The target is the UPF0235 protein MFUM_60007 from Methylacidiphilum, and the binder is a nanobody.

Target sequence: MASARLLIKVLANAKKTELVGMHGEAIKIKLSAPPVEGKANELLLSFLSDRLEVPKGLLRIEKGEKSRLKTIVINEWLEKDSPQDFLLKTKVKKQEEER

Starting binder sequence: EVQLVESGGGLVQPGGSLRLSCAASGSYVELYTKAWYRQAPGKGRELVAGIRFNGKIDYADSVKGRFTISRDNAKNTLYLQMNSLRPEDTAVYYCAFGPRRGLSEEALGYWGQGTLVTVSS

The predicted pose of the binder on its target:
């Protein structure tokens, strides 16, 4: 068994898509998409696919499909680091580049 | 459980051709990054060719123009067509799959047992 889970808090209608950081036990992500007709959810999964470096088909929203607070399942995760820690390492590099 | 089985290795003269196959079974294997590695006697493993899950194909410089990686998703099979073979291509060839974009040994979590290719005059 190699599945893993992420808790994500989403802010839609942002100017750009970006990982903000921890917000409680969740990772806060801004999305440059409206929160309608699954557009924000599709952008979230694409963003996570790129940042986690895994195929989008390995990601699904387990809970909170219509909520800002979402549980994401990664069906196969073989890294030592948790997906959360992996994302936070990438966040540090991303923010330094944007300065 | 992901299982990978290579076939198609053998003895061939320099200038000859071989086609390697890698049969894959298991959940999500069609989505994975896929690669061929090889290991010559007394040497470490080296990447030969890869197809990343985003479709990008990479070749080692030593095989560009001679080897072609391809896949058949309906059969869950990865191929390596090896043309213009040279004695330095002699190695055990491994099929490897992984859920991540990278082609490193660490990123490719699933490995076959290998198939021997011997190029000798």
């Amino acid at each position: 068994m190699a599945s893993a889970r992420l808790l994500i808090k989403v802010l839609a209608n942002a100017k750009k898509t970006e990982l903000v950081g921890m917000h409680g036990e969740a990772i806060k992500i801004k999305l440059s998409a409206p929160p309608v007709e699954g557009k924000a959810n599709e952008l979230l999964l694409s963003f996570l696919s790129d940042r986690l470096e895994v195929p989008k088909g390995l990601l699904r929203i387990e809970k909170g499909e219509k909520s800002r607070l979402k549980t994401i399942v990664i069906n196969e995760w073989l890294e030592k680091d948790s997906p959360q820690d992996f994302l936070l390492k990438t966040k540090v590099k991303k923010q330094e580049e944007e300065r | 459980e992901v299982q990978l089985v290579e076939s198609g290795g053998g003895l061939v003269q320099p200038g000859g051709s071989l086609r390697l196959s890698c049969a894959a079974s298991g959940s999500y294997v069609e989505l994975y990054t896929k690669a061929w590695y090889r290991q010559a006697p007394g040497k470490g493993r080296e990447l030969v060719a890869g197809i990343r899950f985003n479709g990008k194909i990479d070749y080692a410089d030593s095989v560009k123009g001679r080897f072609t990686i391809s896949r058949d998703n309906a059969k869950n099979t990865l191929y390596l067509q090896m043309n213009s073979l040279r004695p330095e291509d002699t190695a055990v060839y491994y099929c490897a799959f992984g859920p991540r974009r990278g082609l490193s040994e660490e990123a490719l979590g699933y490995w076959g047992q290998g198939t021997l290719v011997t190029v000798s005059s």

Every structure and binding effect described here is computed rather than measured, and any of them could be wrong.

### Step 1: Y32R

The first swap is Y32R, in the binder's first loop, CDR1. In this model, it appears to leave the binder worse at binding the target, so Y32 stays. The tyrosine lies against the target's L58, a helix residue, and hydrogen-bonds to E76 in a nearby loop. Arginine could in principle pair with the acidic E76, but the model can't place its side chain reliably, so the contacts don't show what it does instead. A likely cost is the aromatic ring that covered the greasy L58.

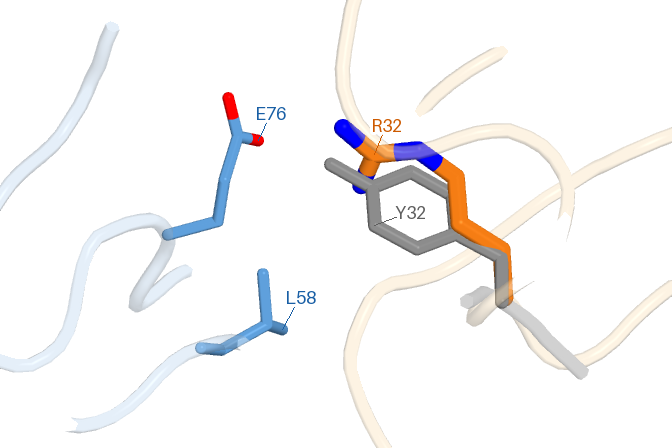
Close-up of Y32R beside the target's L58 and E76, with the old side chain in gray, the new one in orange and the target's residues in blue. Only one of the repeated predictions is pictured each time, with dashes for its possible hydrogen bonds; a bond that most other predictions lack is treated as absent in the text.

### Step 2: P99V

P99V changes a residue in CDR3, the binder's long third loop. In our computational screen, this swap is predicted to weaken binding, and P99 is kept. The proline sits against the target's E76 and L78, neighbors in the same loop. Valine is also nonpolar and similar in size, yet no trustworthy position emerges for it. Perhaps what counts is proline's stiffness, which limits the shapes a loop can take, though the contacts can't confirm that.

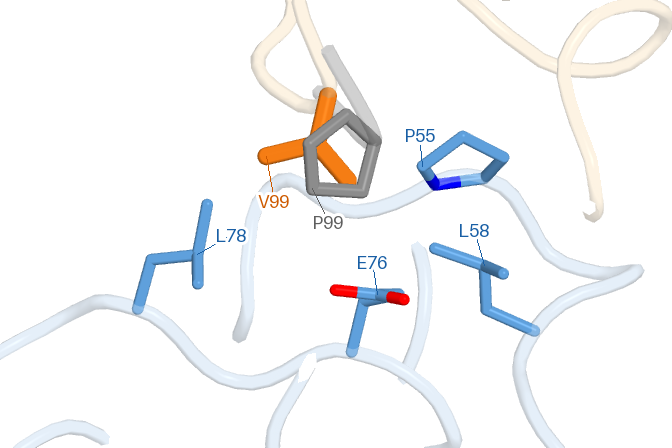
Close-up of P99V, with the target's P55, L58, E76 and L78.

### Step 3: P99A

The same CDR3 position now receives the smaller alanine. There is reason to expect that P99A makes binding to the target weaker, and the working design again keeps its proline. Alanine has less surface to offer E76 and L78, and it also lacks proline's rigid ring. Either loss could matter. The side chain's modelled position is too uncertain to separate them.

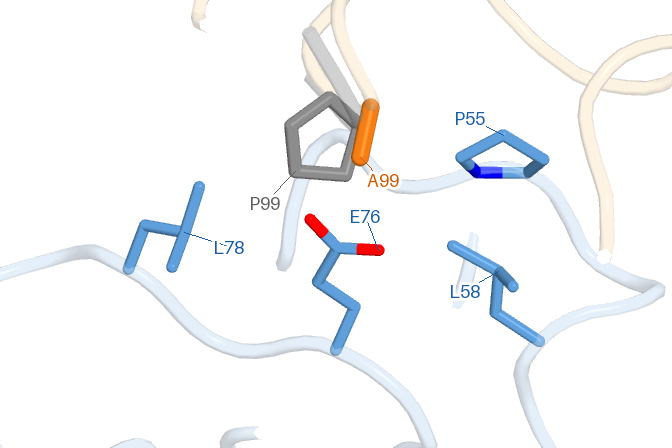
Close-up of P99A, with the target's P55, L58, E76 and L78.

### Step 4: L31Y

L31Y returns to CDR1. Relative to the working design, predicted binding deteriorates, so the leucine remains. L31 nestles among the target's P55, G57 and L58, where a loop runs into a helix. Tyrosine is bulkier and carries a polar hydroxyl, so it may not fit a place that holds leucine comfortably. That is only an inference, since the model gives no dependable placement for the new ring.

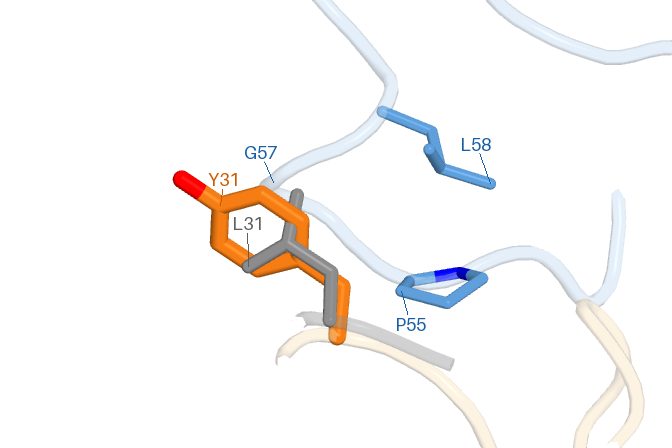
Close-up of L31Y, with the target's P55, G57 and L58.

### Step 5: F53Y

F53Y adds one hydroxyl group to a phenylalanine in CDR2, the second loop. In this model, the swap appears to leave the binder no better or worse at binding the target, and F53 is retained. Both rings rest on the target's E53, V54 and P55. Tyrosine also gains hydrogen bonds to the backbone of E53 and V54, but these bring no predicted benefit. One possible reason is that the polar hydroxyl gives up water contacts to make them, leaving little net gain.

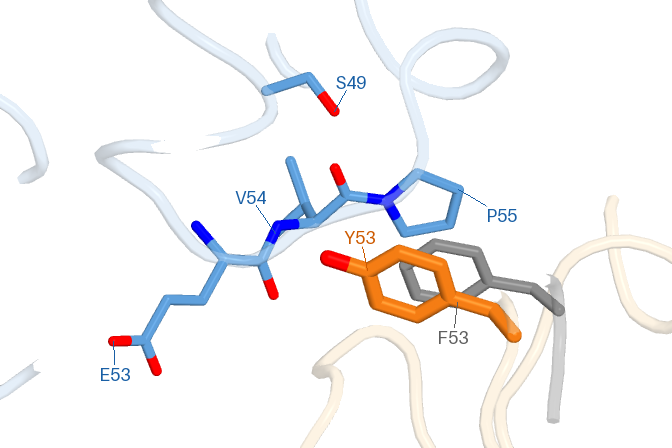
Close-up of F53Y, with the target's S49, E53, V54 and P55.

### Step 6: Y28S

Y28S replaces a large aromatic residue in CDR1 with a very small polar one. In our computational screen, it is predicted to weaken binding by a wide margin, and Y28 stays. The tyrosine covers the target's L58 and N75 and hydrogen-bonds to N75, which lies in a strand. Serine is too small to cover the same surface, which probably explains much of the loss, although its own position is modelled without confidence.

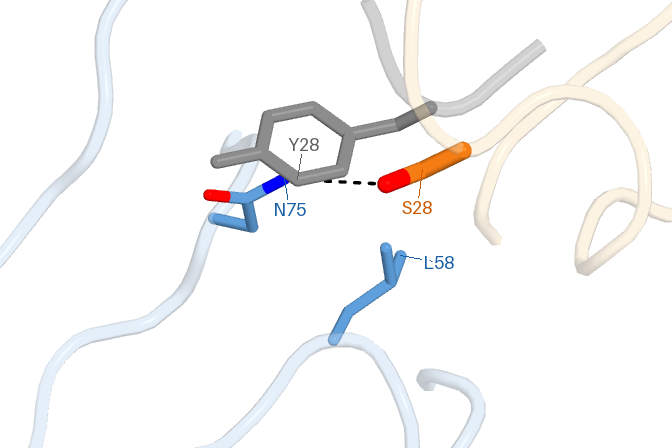
Close-up of Y28S, with the target's L58 and N75.

### Step 7: Y28H

Histidine now takes the same place, keeping an aromatic ring but a smaller, more polar one. There is reason to expect that Y28H makes binding to the target weaker, so the working design doesn't change. The histidine still touches L58, but both the contact and the hydrogen bond with N75 are gone. Its shorter reach is a plausible cause.

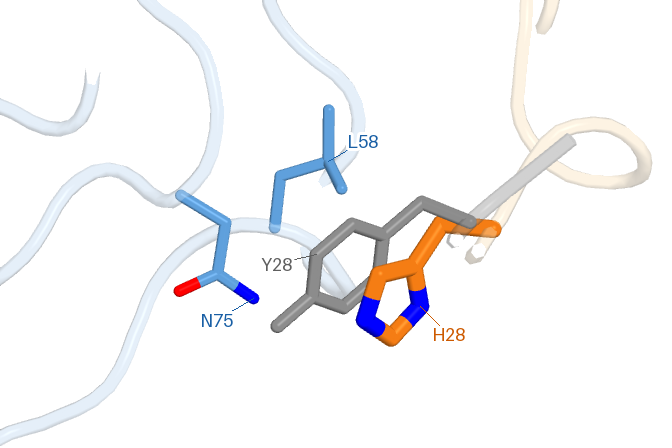
Close-up of Y28H, with the target's L58 and N75.

### Step 8: Y32T

Y32T puts a small polar residue where R32 was tried earlier. Relative to the working design, predicted binding deteriorates, and the tyrosine is kept once more. Threonine makes no lasting contact with the target, so the touch on L58 and the hydrogen bond to E76 both vanish. The whole binder also settles a little differently, and Y28 now leans on E76. That new contact doesn't appear to make up for the missing ring.

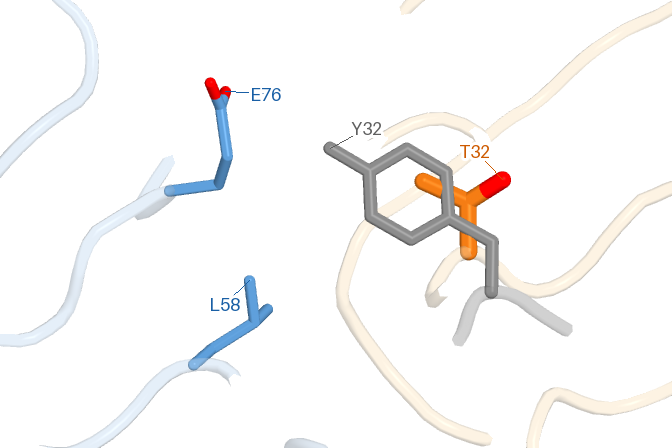
Close-up of Y32T, with the target's L58 and E76.

### Step 9: P99T

P99T brings a small, branched, polar side chain to the CDR3 proline position. In this model, it appears to leave the binder worse at binding the target, and P99 remains. As with valine and alanine, the replacement has no reliable modelled position against E76 and L78. All three lack proline's rigid ring, so a loosened loop is a reasonable guess, but it is still a guess.

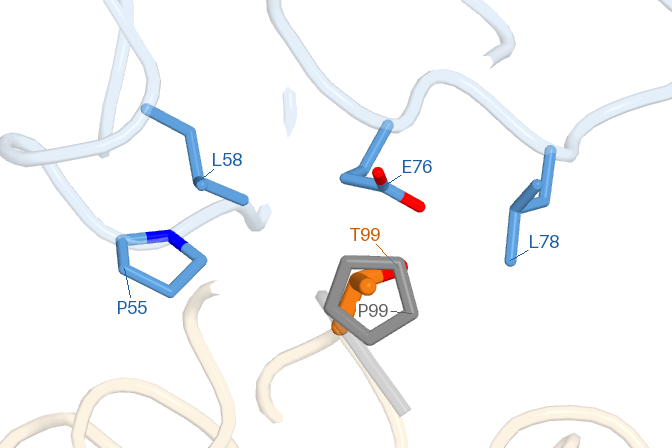
Close-up of P99T, with the target's P55, L58, E76 and L78.

### Step 10: G109H

G109H gives a side chain to a CDR3 glycine that has almost none. In our computational screen, this swap is predicted to strengthen binding by a wide margin, and H109 is carried forward into the working design. The glycine only grazes the target's L78, whereas the histidine ring lies firmly against it. Elsewhere in CDR3, R100 also gains contact with V54. The added ring surface over L78 is the simplest explanation for the gain.

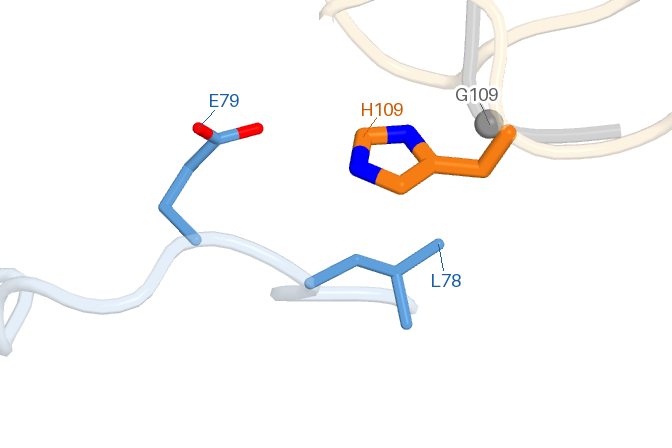
Close-up of G109H, with the target's L78 and E79.

### Step 11: R100Q

R100Q removes a positive charge from CDR3. There is reason to expect that it makes binding to the target weaker, so R100 stays alongside the new H109. In the working design, the arginine forms salt bridges with the target's E53 and E79, hydrogen-bonds to the backbone of L52, and touches V54, E79 and F86. Glutamine keeps the bond to L52 and bonds to E79, but it is neutral and can form no salt bridge. The neighboring R101 picks up a salt bridge with D50, which doesn't appear to compensate.

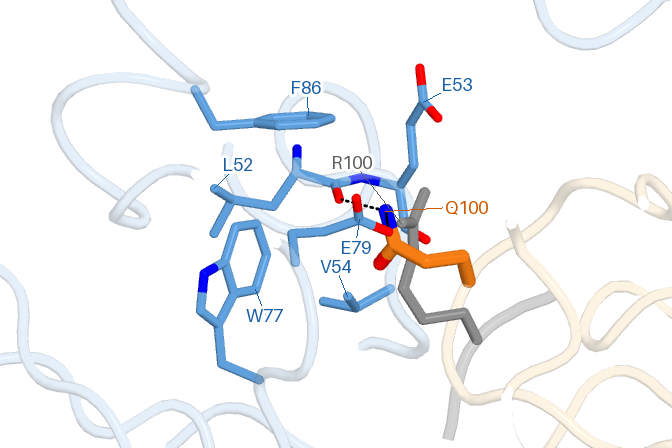
Close-up of R100Q, with the target's L52, E53, V54, W77, E79 and F86.

### Step 12: F53M

F53M trades the CDR2 phenylalanine for a flexible, nonaromatic side chain. Relative to the working design, predicted binding deteriorates sharply, and F53 is kept. Methionine touches only P55, giving up E53 and V54. The disturbance reaches CDR3, where P99 loses E76 and R100 loses both its bond to the L52 backbone and its contact with V54. R101 gains a salt bridge with D50. Methionine is greasy too, so hydrophobicity alone doesn't seem to be enough here.

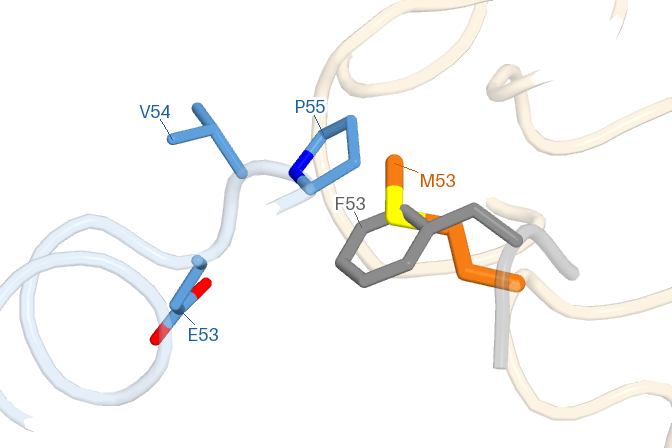
Close-up of F53M, with the target's E53, V54 and P55.

### Step 13: F53H

F53H restores an aromatic ring at this position, but a smaller and more polar one. In this model, it appears to leave the binder far worse at binding the target, and the phenylalanine stays. Histidine, like methionine, reaches only P55. R100 again loses the L52 backbone and V54, while R101 again gains D50. Set beside the neutral result for tyrosine, this suggests that the position calls for a large ring, not just any ring.

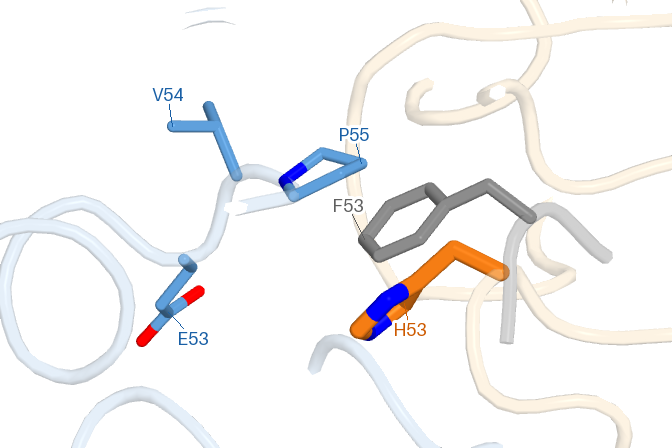
Close-up of F53H, with the target's E53, V54 and P55.

### Step 14: L31V

L31V trims the CDR1 leucine slightly. In our computational screen, it is predicted to weaken binding severely, so L31 remains. Valine still meets P55 and L58 but no longer reaches G57. Other contacts rearrange: P99 loses E76, R100 loses V54, and Y110 exchanges L78 for E76, while R101 gains a salt bridge with D50. The shorter side chain may leave a gap, though so small a trim doesn't obviously account for so large a drop.

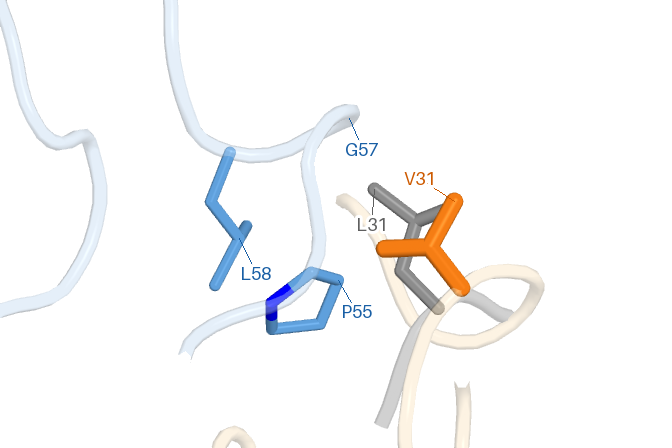
Close-up of L31V, with the target's P55, G57 and L58.

### Step 15: P99L

P99L offers a larger greasy side chain at the CDR3 proline. There is reason to expect that it makes binding to the target much weaker, and P99 is retained. Leucine touches the same two residues, E76 and L78, so lost contact at this position can't be the explanation. The changes lie next door, where R100 loses the L52 backbone and V54, and R101 gains D50. This fits the idea that proline helps hold the loop in shape.

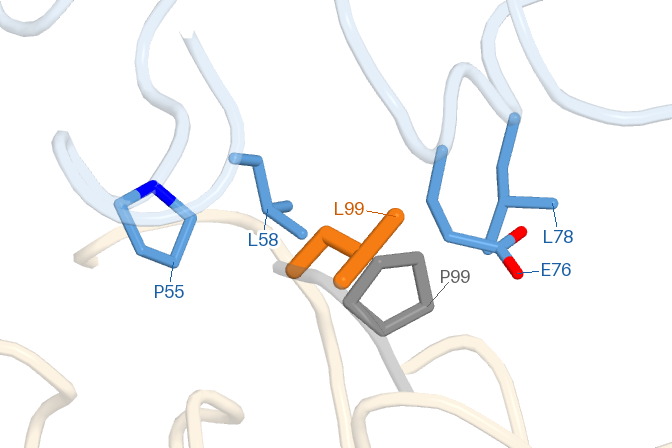
Close-up of P99L, with the target's P55, L58, E76 and L78.

### Step 16: Y32F

Y32F removes only the hydroxyl from the CDR1 tyrosine. Relative to the working design, predicted binding improves, and F32 is carried forward with H109. In the working design so far, Y32 touches E76 and hydrogen-bonds to it. Phenylalanine gives up that bond, stays against E76 and also covers L58. A fully nonpolar ring probably suits the greasy L58 better, and that seems to outweigh the lost hydrogen bond.

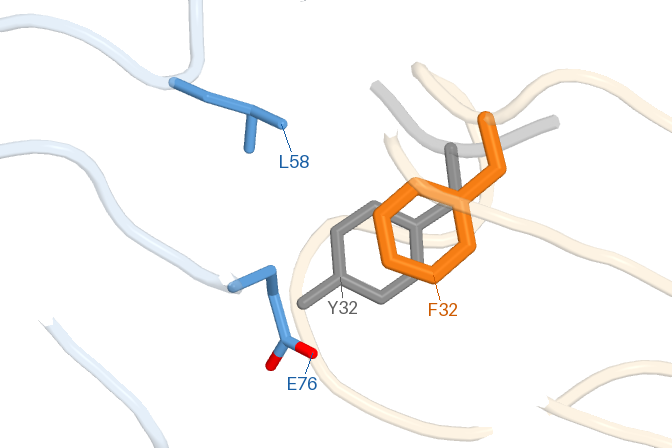
Close-up of Y32F, with the target's L58 and E76.

### Step 17: Y28F

Y28F makes the same small change elsewhere in CDR1. In this model, it appears to leave the binder no better or worse at binding the target, so Y28 stays. Both rings cover M1, L58 and N75, and only the hydrogen bond to N75 disappears. The ring's bulk therefore seems to matter more here than the hydroxyl.

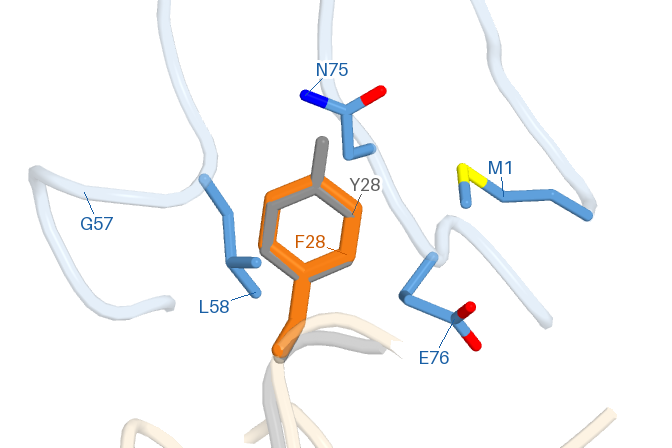
Close-up of Y28F, with the target's M1, G57, L58, N75 and E76.

### Step 18: H109G

H109G takes the CDR3 histidine back to glycine, now with F32 in place. In our computational screen, this swap is predicted to weaken binding, and H109 is kept. The firm contact with L78 shrinks to a graze, and R100 loses V54. Both changes mirror what happened when the histidine arrived, which supports the inference that its ring is useful over L78.

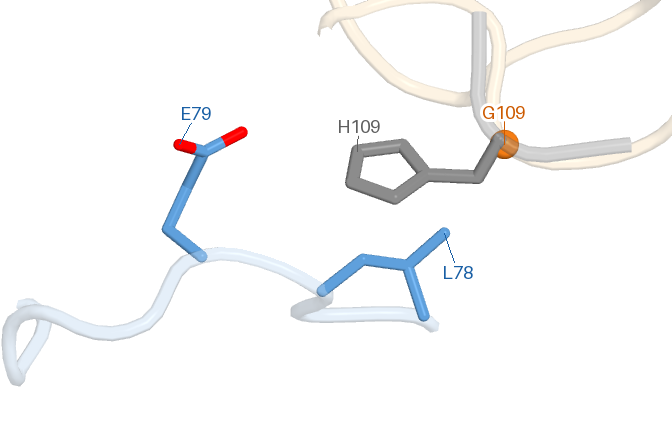
Close-up of H109G, with the target's L78 and E79.

### Step 19: T33S

T33S removes a methyl group from a CDR1 residue. There is reason to expect that it makes binding to the target neither stronger nor weaker, and T33 stays. Neither side chain holds any steady contact with the target, which fits the flat result. R100 does lose its contact with V54, so that contact alone may not count for much.

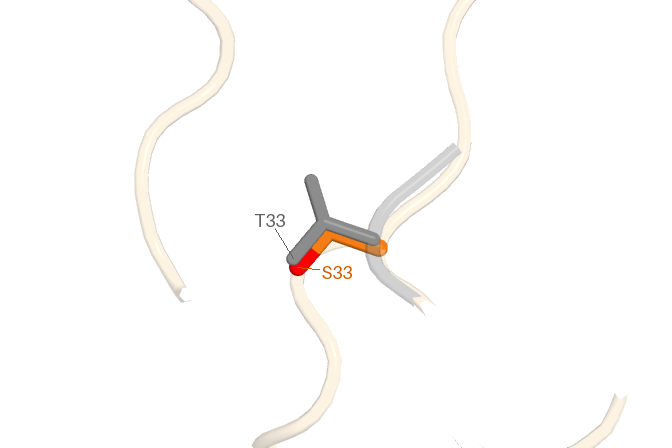
Close-up of T33S, where no target residue is close enough to be drawn.

### The final design

The best design carries two swaps from the start, G109H and Y32F, and its predicted binding is far better than the starting binder's.

Final binder sequence: EVQLVESGGGLVQPGGSLRLSCAASGSYVELFTKAWYRQAPGKGRELVAGIRFNGKIDYADSVKGRFTISRDNAKNTLYLQMNSLRPEDTAVYYCAFGPRRGLSEEALHYWGQGTLVTVSS

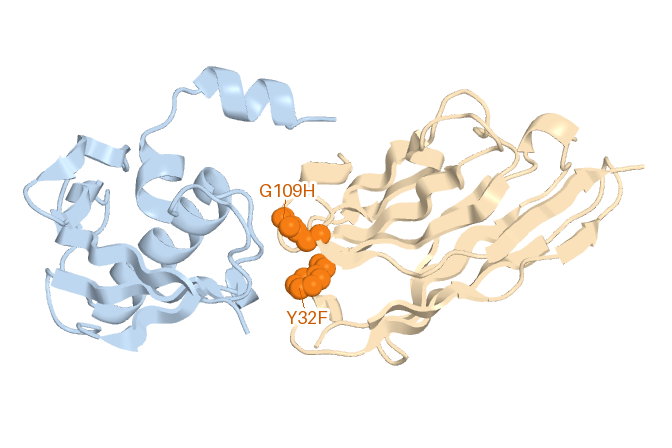
The whole final complex, with the target in pale blue, the binder in pale orange, and the side chains that differ from the start as orange spheres.

### What this target wants from a binder

The predictions favor a binder that covers a greasy patch with rings and meets the acidic residues around it with positive charge.

CDR1 does much of the covering. Position 28 favors a large ring over L58 and N75: tyrosine and phenylalanine score alike, while histidine and serine fall behind. Position 32 favors phenylalanine against L58 and E76, with tyrosine next, and arginine and threonine both lose to tyrosine. Position 31 favors leucine beside P55, G57 and L58, since both the bulkier tyrosine and the smaller valine are predicted to do worse.

In CDR2, position 53 wants a large aromatic ring across E53, V54 and P55. Phenylalanine and tyrosine serve equally well, but methionine and histidine do not.

In CDR3, position 99 favors proline over every replacement tried, small or large, polar or greasy. Loop stiffness is the likeliest reason, but it remains unproven. Position 109 favors histidine over glycine, and the swap was tested in both directions. Position 100 favors arginine, which can pair with E53 and E79 where neutral glutamine can't. R101 also pairs with E53 and Y110 touches L78, but neither was ever varied, so their importance is untested.

Two habits are worth avoiding. One is shrinking the side chains that cover the greasy patch. The other is counting every new polar contact as a gain: the extra hydrogen bonds of F53Y bring no predicted benefit, and the salt bridge between R101 and D50 turns up only in designs predicted to be weaker.